A binder for this site has to cover exposed hydrophobic side chains on neighbouring helices while accommodating the acidic and basic groups around them. The site belongs to a DUF7344 domain-containing protein from Halostagnicola. All structures and outcomes here are computed, so they are predictions of binding rather than measurements.

Target sequence: MVGLSMNVNTRTISTETVLHLVADPRRRTILRQLRENGGVIEIETLADVVTERSARSSPSTETDPPTSNTDDQRIARAELHHTHLPQLADAGVIEYDSRTGTVRYRSHERVEALLGFVSRRLEE

Starting design, a minibinder of 65 residues: DLRRYLKMRQIIIDLYAEKIARKIRATGSKKEAKALIKEYKKVRDEFIDFGGGLLEEDLLERAAN

The predicted pose of the binder on its target:
């Protein structure tokens, strides 16, 4: 079943849902990383960024990991897998593939507009 | 629907207000503090207008079936 301009295969995302998605700084970080990596990123790379660790996937960064707070890193990874990614996927903003361990960004005009506004005007 | 929108909007506005408050605490200048408050109000109002426009589009799409 294919809905081009009707609605069946077109993801409709309400403005309040988009605001909810972009209100959390960790979800904003996820979305920005997806945009910067051509729309596809490995989940492990994304998890490293969200926990603010210096990972081998980015040789230009050199920061000591906060190893004294491994519970915080474990919680942040659990929140990524159980809260943030599912909420983005449920809204149709991402597709993730557990077989390949990747996340694909499904850009949406309203998400891009609000994320850009919040990032450009309200955060920096 | 409207209540959830307003709640989410306020959360984002509060994050921005805290950023501006930190800048105000960092300055020592009453003149700069007033400018930061004016900037906060301008950006806050722009965000409200922008989000309101998107909400209006949602409501019109629902009315059109």
């Amino acid at each position: 079943m294919v809905g081009l301009s009707m609605n069946v295969n077109t993801r409709t995302i309400s403005t309040e849902t988009v605001l909810h998605l972009v209100a959390d700084p960790r979800r904003r970080t996820i979305l920005r990383q997806l945009r910067e990596n051509g729309g596809v990123i490995e989940i492990e790379t994304l998890a490293d960024v969200v926990t603010e660790r210096s990972a081998r996937s980015s040789p230009s960064t050199e920061t000591d990991p906060p190893t004294s707070n491994t519970d915080d890193q474990r919680i942040a990874r659990a929140e990524l897998h159980h809260t943030h990614l599912p909420q983005l996927a449920d809204a149709g903003v991402i597709e993730y593939d557990s077989r390949t361990g990747t996340v694909r960004y499904r850009s949406h005009e309203r998400v891009e507009a609000l994320l850009g506004f919040v990032s450009r005007r309200l955060e920096e | 629907d409207l209540r959830r929108y307003l709640k989410m909007r306020q959360i984002i506005i509060d994050l921005y207000a805290e950023k501006i408050a930190r800048k105000i605490r960092a300055t020592g200048s009453k003149k700069e503090a007033k400018a930061l408050i004016k900037e906060y109000k301008k950006v806050r109002d722009e965000f409200i207008d922008f989000g309101g426009g998107l909400l209006e589009e949602d409501l019109l799409e629902r009315a059109a079936n």

At the start, the binder's first helix lays Tyr5, Met8 and Ile12 against the target's Leu19, and Tyr16 against its Leu122. The second helix brings Phe47 and Phe50 to the target's Phe117 and pairs acidic side chains with its Arg110 and Arg121. Each step is compared with the incumbent, the best design so far.

The first step combines Y16G, K34R, L54Y and L55V, and computed binding goes down. In the incumbent, binder Tyr16 rests on target Leu122, and binder Leu54 lies against target Thr15, Arg110 and Leu114. Binder Leu55 only grazes the target, and Lys34 has no lasting contact. The variant cannot be placed reliably. Glycine may weaken the first helix, or tyrosine may crowd position 54, but no edit can be blamed alone.

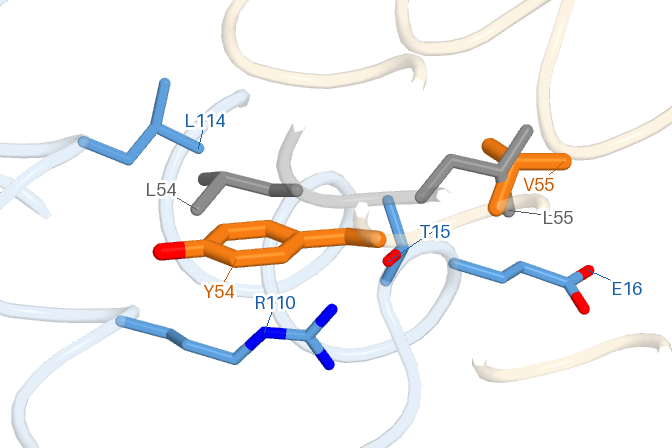
L54Y and L55V near target Thr15, Glu16, Arg110 and Leu114, with old side chains gray, new ones orange and target residues blue. The close-ups each come from a single predicted structure, whose polar contacts are dashed; the text counts only contacts that most of the models share.

With F47A, the modelled interface deteriorates sharply. Binder Phe47 spans target Leu19 and Phe117, linking both sides of the site. The alanine variant has no dependable pose, but a methyl group is probably too small to cover this hydrophobic surface.

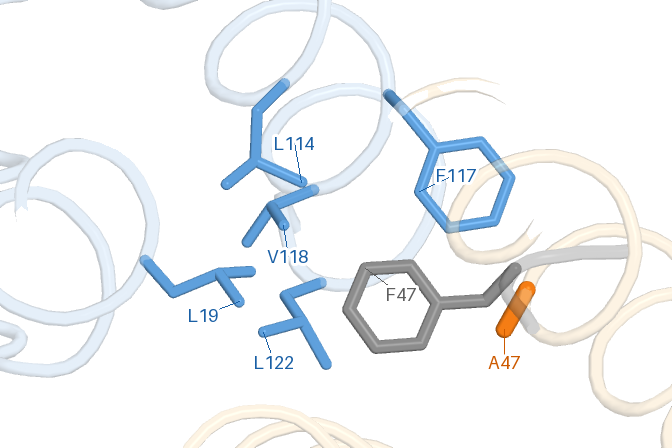
F47A among target Leu19, Leu114, Phe117, Val118 and Leu122.

D58W, late in the second helix, lowers computed binding. Binder Asp58 hydrogen-bonds to the backbone and side chain of target Thr15 and forms a salt bridge with target Arg110. Tryptophan cannot reproduce that arrangement, a loss that seems to outweigh any relief from the nearby negative charge of target Glu16. Where this variant would sit is uncertain.

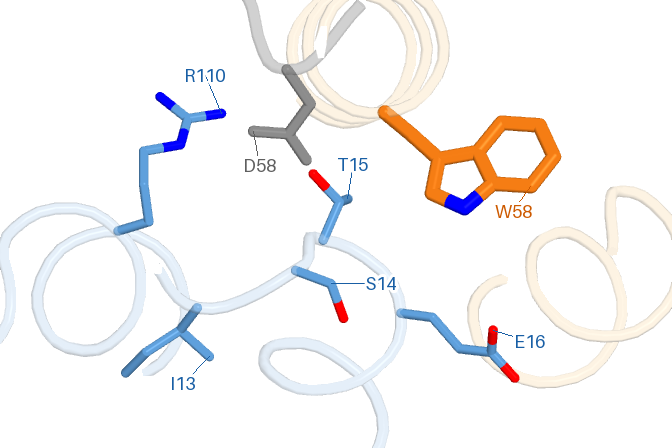
D58W beside target Ser14, Thr15, Glu16 and Arg110.

D58L, at the same position, sends computed binding far down, again without a trustworthy pose. Leucine can neither accept the hydrogen bonds from target Thr15 nor pair with target Arg110. Since both a large and a medium hydrophobic residue fare worse, the missing carboxylate is a likelier cause than bulk alone.

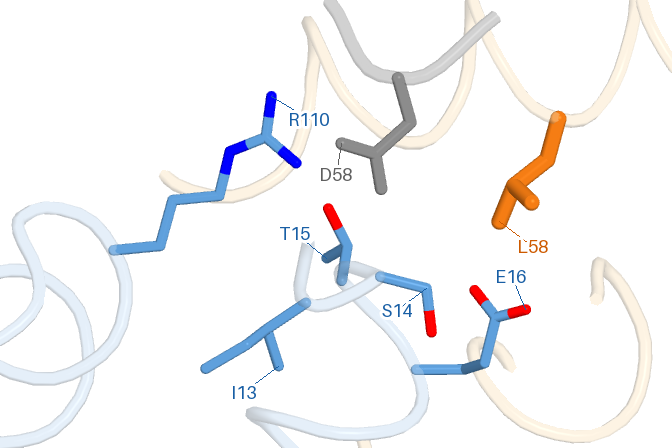
D58L, laid onto the earlier design's pose, near target Thr15, Glu16 and Arg110.

M8Y improves the modelled interface greatly and becomes the incumbent. On the first helix, binder Met8 touches target Leu19 and His20; tyrosine keeps both and reaches target Glu16 too. Its broad, rigid ring with a polar tip plausibly suits this partly hydrophobic, partly polar patch. Elsewhere, binder Asp1 gains a backbone hydrogen bond to target Glu16 and binder Leu55 settles on target Thr15, although binder Glu57 loses its salt bridge to target Arg110.

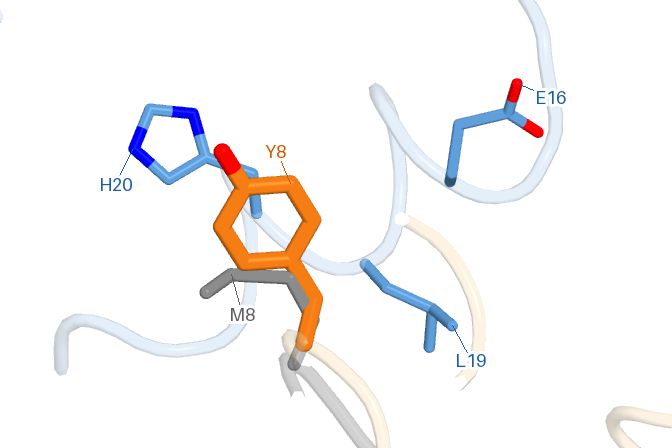
M8Y against target Glu16, Leu19 and His20.

Computed binding falls with Y8R. The arginine still lies along target Glu16 and His20, and even hydrogen-bonds to the backbone of that glutamate, but it gives up target Leu19. The salt bridge from binder Asp58 to target Arg110 also disappears. Covering the leucine appears to be worth more than the added polar bond, and Tyr8 stays.

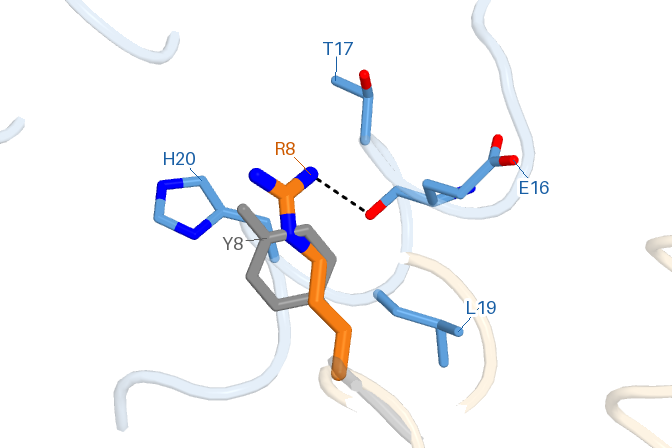
Y8R with target Glu16, Thr17, Leu19 and His20.

The next step, Y16A, makes the modelled interface deteriorate markedly. Alanine still touches target Leu122, though with much less surface to offer than tyrosine. Binder Lys19 loses its hydrogen bond to that leucine's backbone, and binder Phe50 leaves target Phe117. The ring may therefore help seat the binder along this target helix.

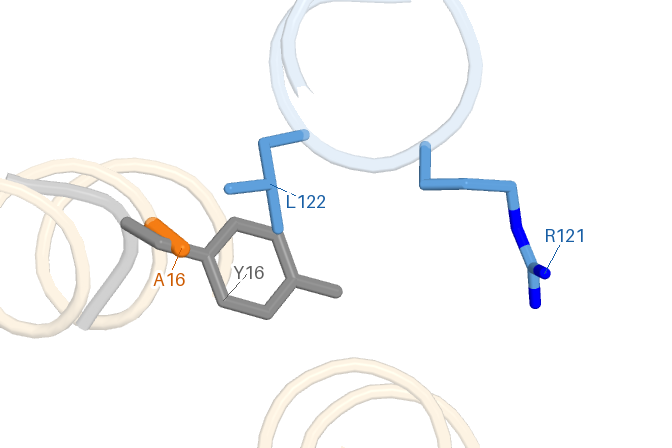
Y16A next to target Arg121 and Leu122.

K19E takes computed binding down. In the incumbent, binder Lys19 donates a hydrogen bond to the backbone of target Leu122 and lies against target Glu124, whereas glutamate only brushes the leucine. A carboxylate cannot donate that bond and is probably repelled by the target's acidic C-terminus.

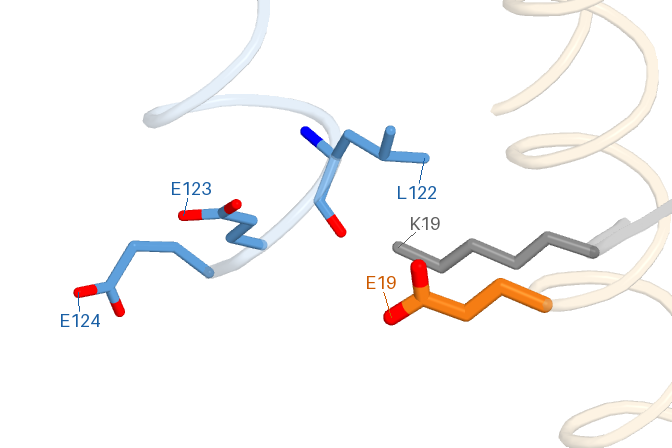
K19E near target Leu122, Glu123 and Glu124.

The modelled interface deteriorates under L55N. Binder Leu55 rests on target Thr15, which asparagine hardly reaches, and a salt bridge between binder Arg62 and target Glu16 is lost as well. Threonine has a methyl group alongside its hydroxyl, and leucine may cover that nonpolar part better than an amide does.

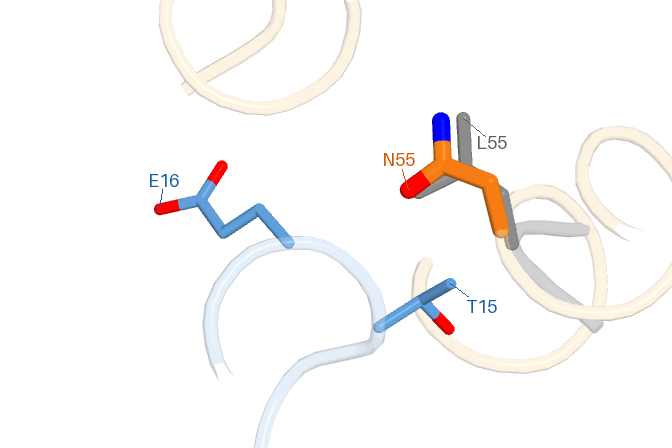
L55N beside target Thr15 and Glu16.

F47Y adds a hydroxyl to the ring, and computed binding drops. In this incumbent, binder Phe47 contacts target Leu19, Phe117 and Leu122. Tyrosine loses the last of these, while binder Leu54 comes away from target Leu114. A polar tip is probably awkward to bury here and may displace the second helix.

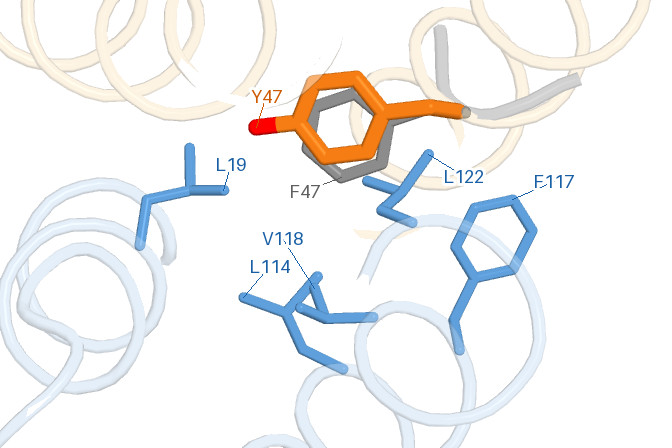
F47Y surrounded by target Leu19, Leu114, Phe117, Val118 and Leu122.

With L15Q, computed binding goes up, and the edit is carried forward alongside M8Y. Binder Leu15 makes only glancing contact with target Ala23. Glutamine hydrogen-bonds to that alanine's backbone and to target Arg28, and leans on target Pro25. An amide can both donate and accept, which likely suits this polar edge of the site. The gain comes despite some lost packing, including that of binder Phe47 on target Leu19.

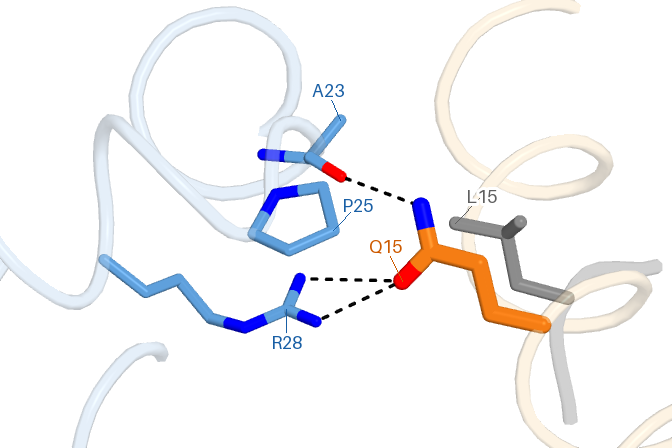
L15Q facing target Ala23, Pro25 and Arg28.

I12V leaves computed binding about level. Binder Ile12 now touches only target Ala23, and valine, one carbon smaller, does the same. That carbon seems to contribute little, and the incumbent is retained.

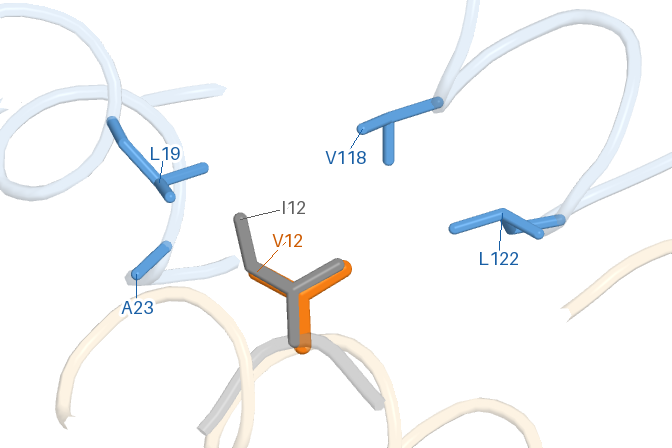
I12V near target Leu19, Ala23, Val118 and Leu122.

After I12F, the modelled interface is rated much the same, so Ile12 stays. Phenylalanine reaches beyond target Ala23 to the target's Leu19, Val22, Leu114, Val118 and Leu122, while binder Tyr5 and Arg9 lose some packing. The contacts do not explain why so much extra coverage brings no gain.

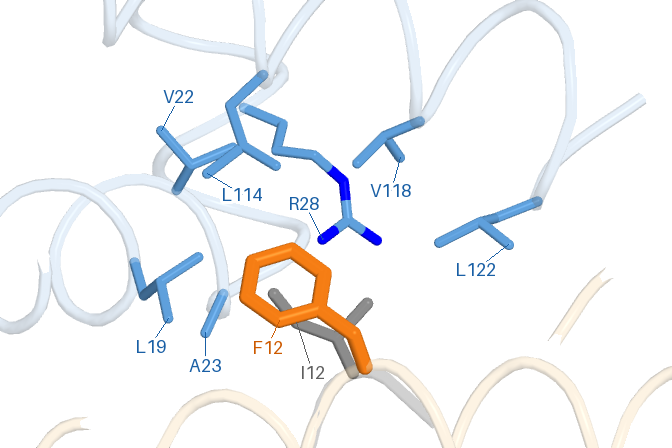
I12F amid target Leu19, Val22, Ala23, Leu114, Val118 and Leu122.

Y16A returns, now on the incumbent carrying Gln15, and computed binding declines. Alanine again keeps some contact with target Leu122, and this time no contact elsewhere is lost. The penalty is milder than before, but seeing it in both backgrounds suggests that the large side chain itself matters.

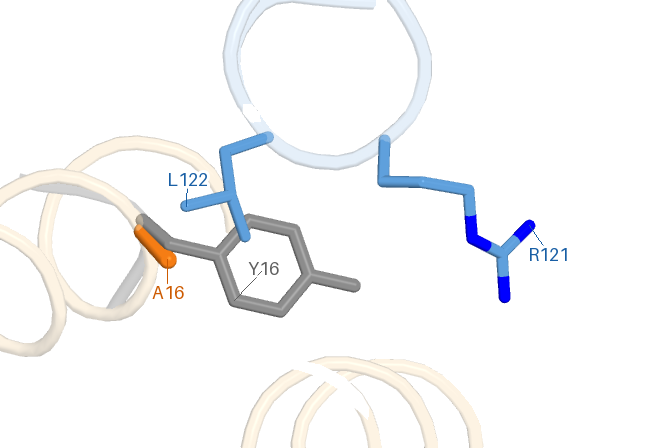
Y16A with target Arg121 and Leu122.

E39D makes no appreciable difference to computed binding and is not kept. Neither acid holds a steady target contact from this second-helix position in this comparison, so shortening the side chain while preserving its charge presumably disturbs little.

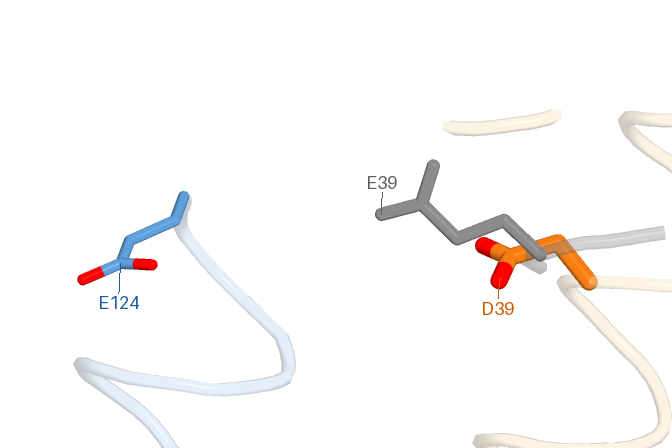
E39D and target Glu124.

A step joining D1S, A35E, F47L and E61Q improves the modelled interface, and all four edits enter the incumbent. Binder Ser1 keeps the backbone hydrogen bond to target Glu16 while removing a negative charge near it. Binder Leu47 stays on target Phe117, as phenylalanine did. Binder position 35 remains out of contact, and Gln61 gives up the salt bridge that Glu61 made with target Arg110. Along the second helix, Val43 gains contact with target Leu122 and Glu46 with target Phe117, though binder Lys42 approaches the like-charged target Arg121. A smaller hydrophobic residue at 47 might let this helix settle closer, but the credit cannot be assigned to any single edit.

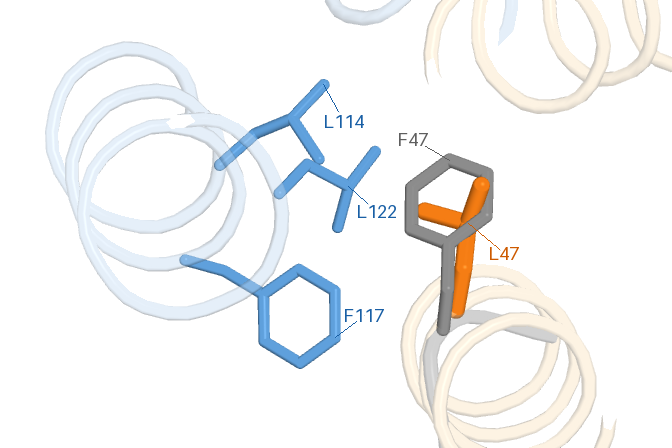
F47L against target Leu114, Phe117 and Leu122.

This incumbent is the best design overall, with computed binding far above that of the start. It carries D1S, M8Y, L15Q, A35E, F47L and E61Q.

Final sequence: SLRRYLKYRQIIIDQYAEKIARKIRATGSKKEAKELIKEYKKVRDELIDFGGGLLEEDLLQRAAN

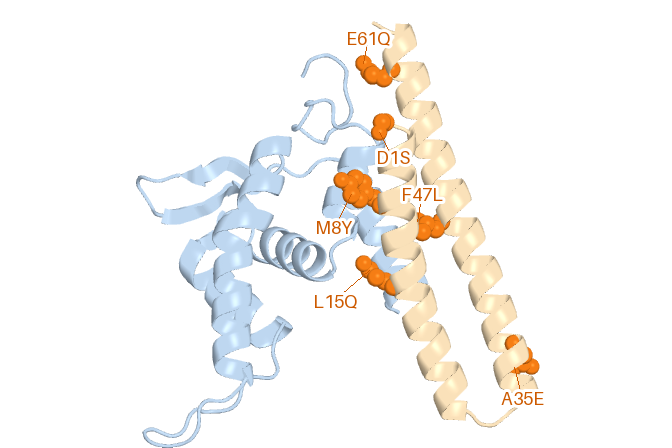
The whole final complex, with the target pale blue, the binder pale orange and side chains that differ from the start as orange spheres.

On the binder's first helix, the predictions favor tyrosine at 8 across target Glu16, Leu19 and His20, and glutamine at 15 to bond with target Ala23 and Arg28. They also favor a large side chain such as tyrosine at 16 over target Leu122, with a donor such as lysine at 19 for that leucine's backbone. Position 12 accepts valine, isoleucine or phenylalanine about equally.

On the second helix, they favor a substantial nonpolar residue at 47, leucine or phenylalanine, against target Phe117, where the unvaried binder Phe50 also sits. Target Thr15 is best served by leucine at 55 and aspartate at 58, the latter also pairing with target Arg110. The choices to avoid, as far as computed binding goes, are alanine at 16 or 47, tyrosine at 47, arginine at 8, glutamate at 19, asparagine at 55 and a hydrophobic replacement for the carboxylate at 58.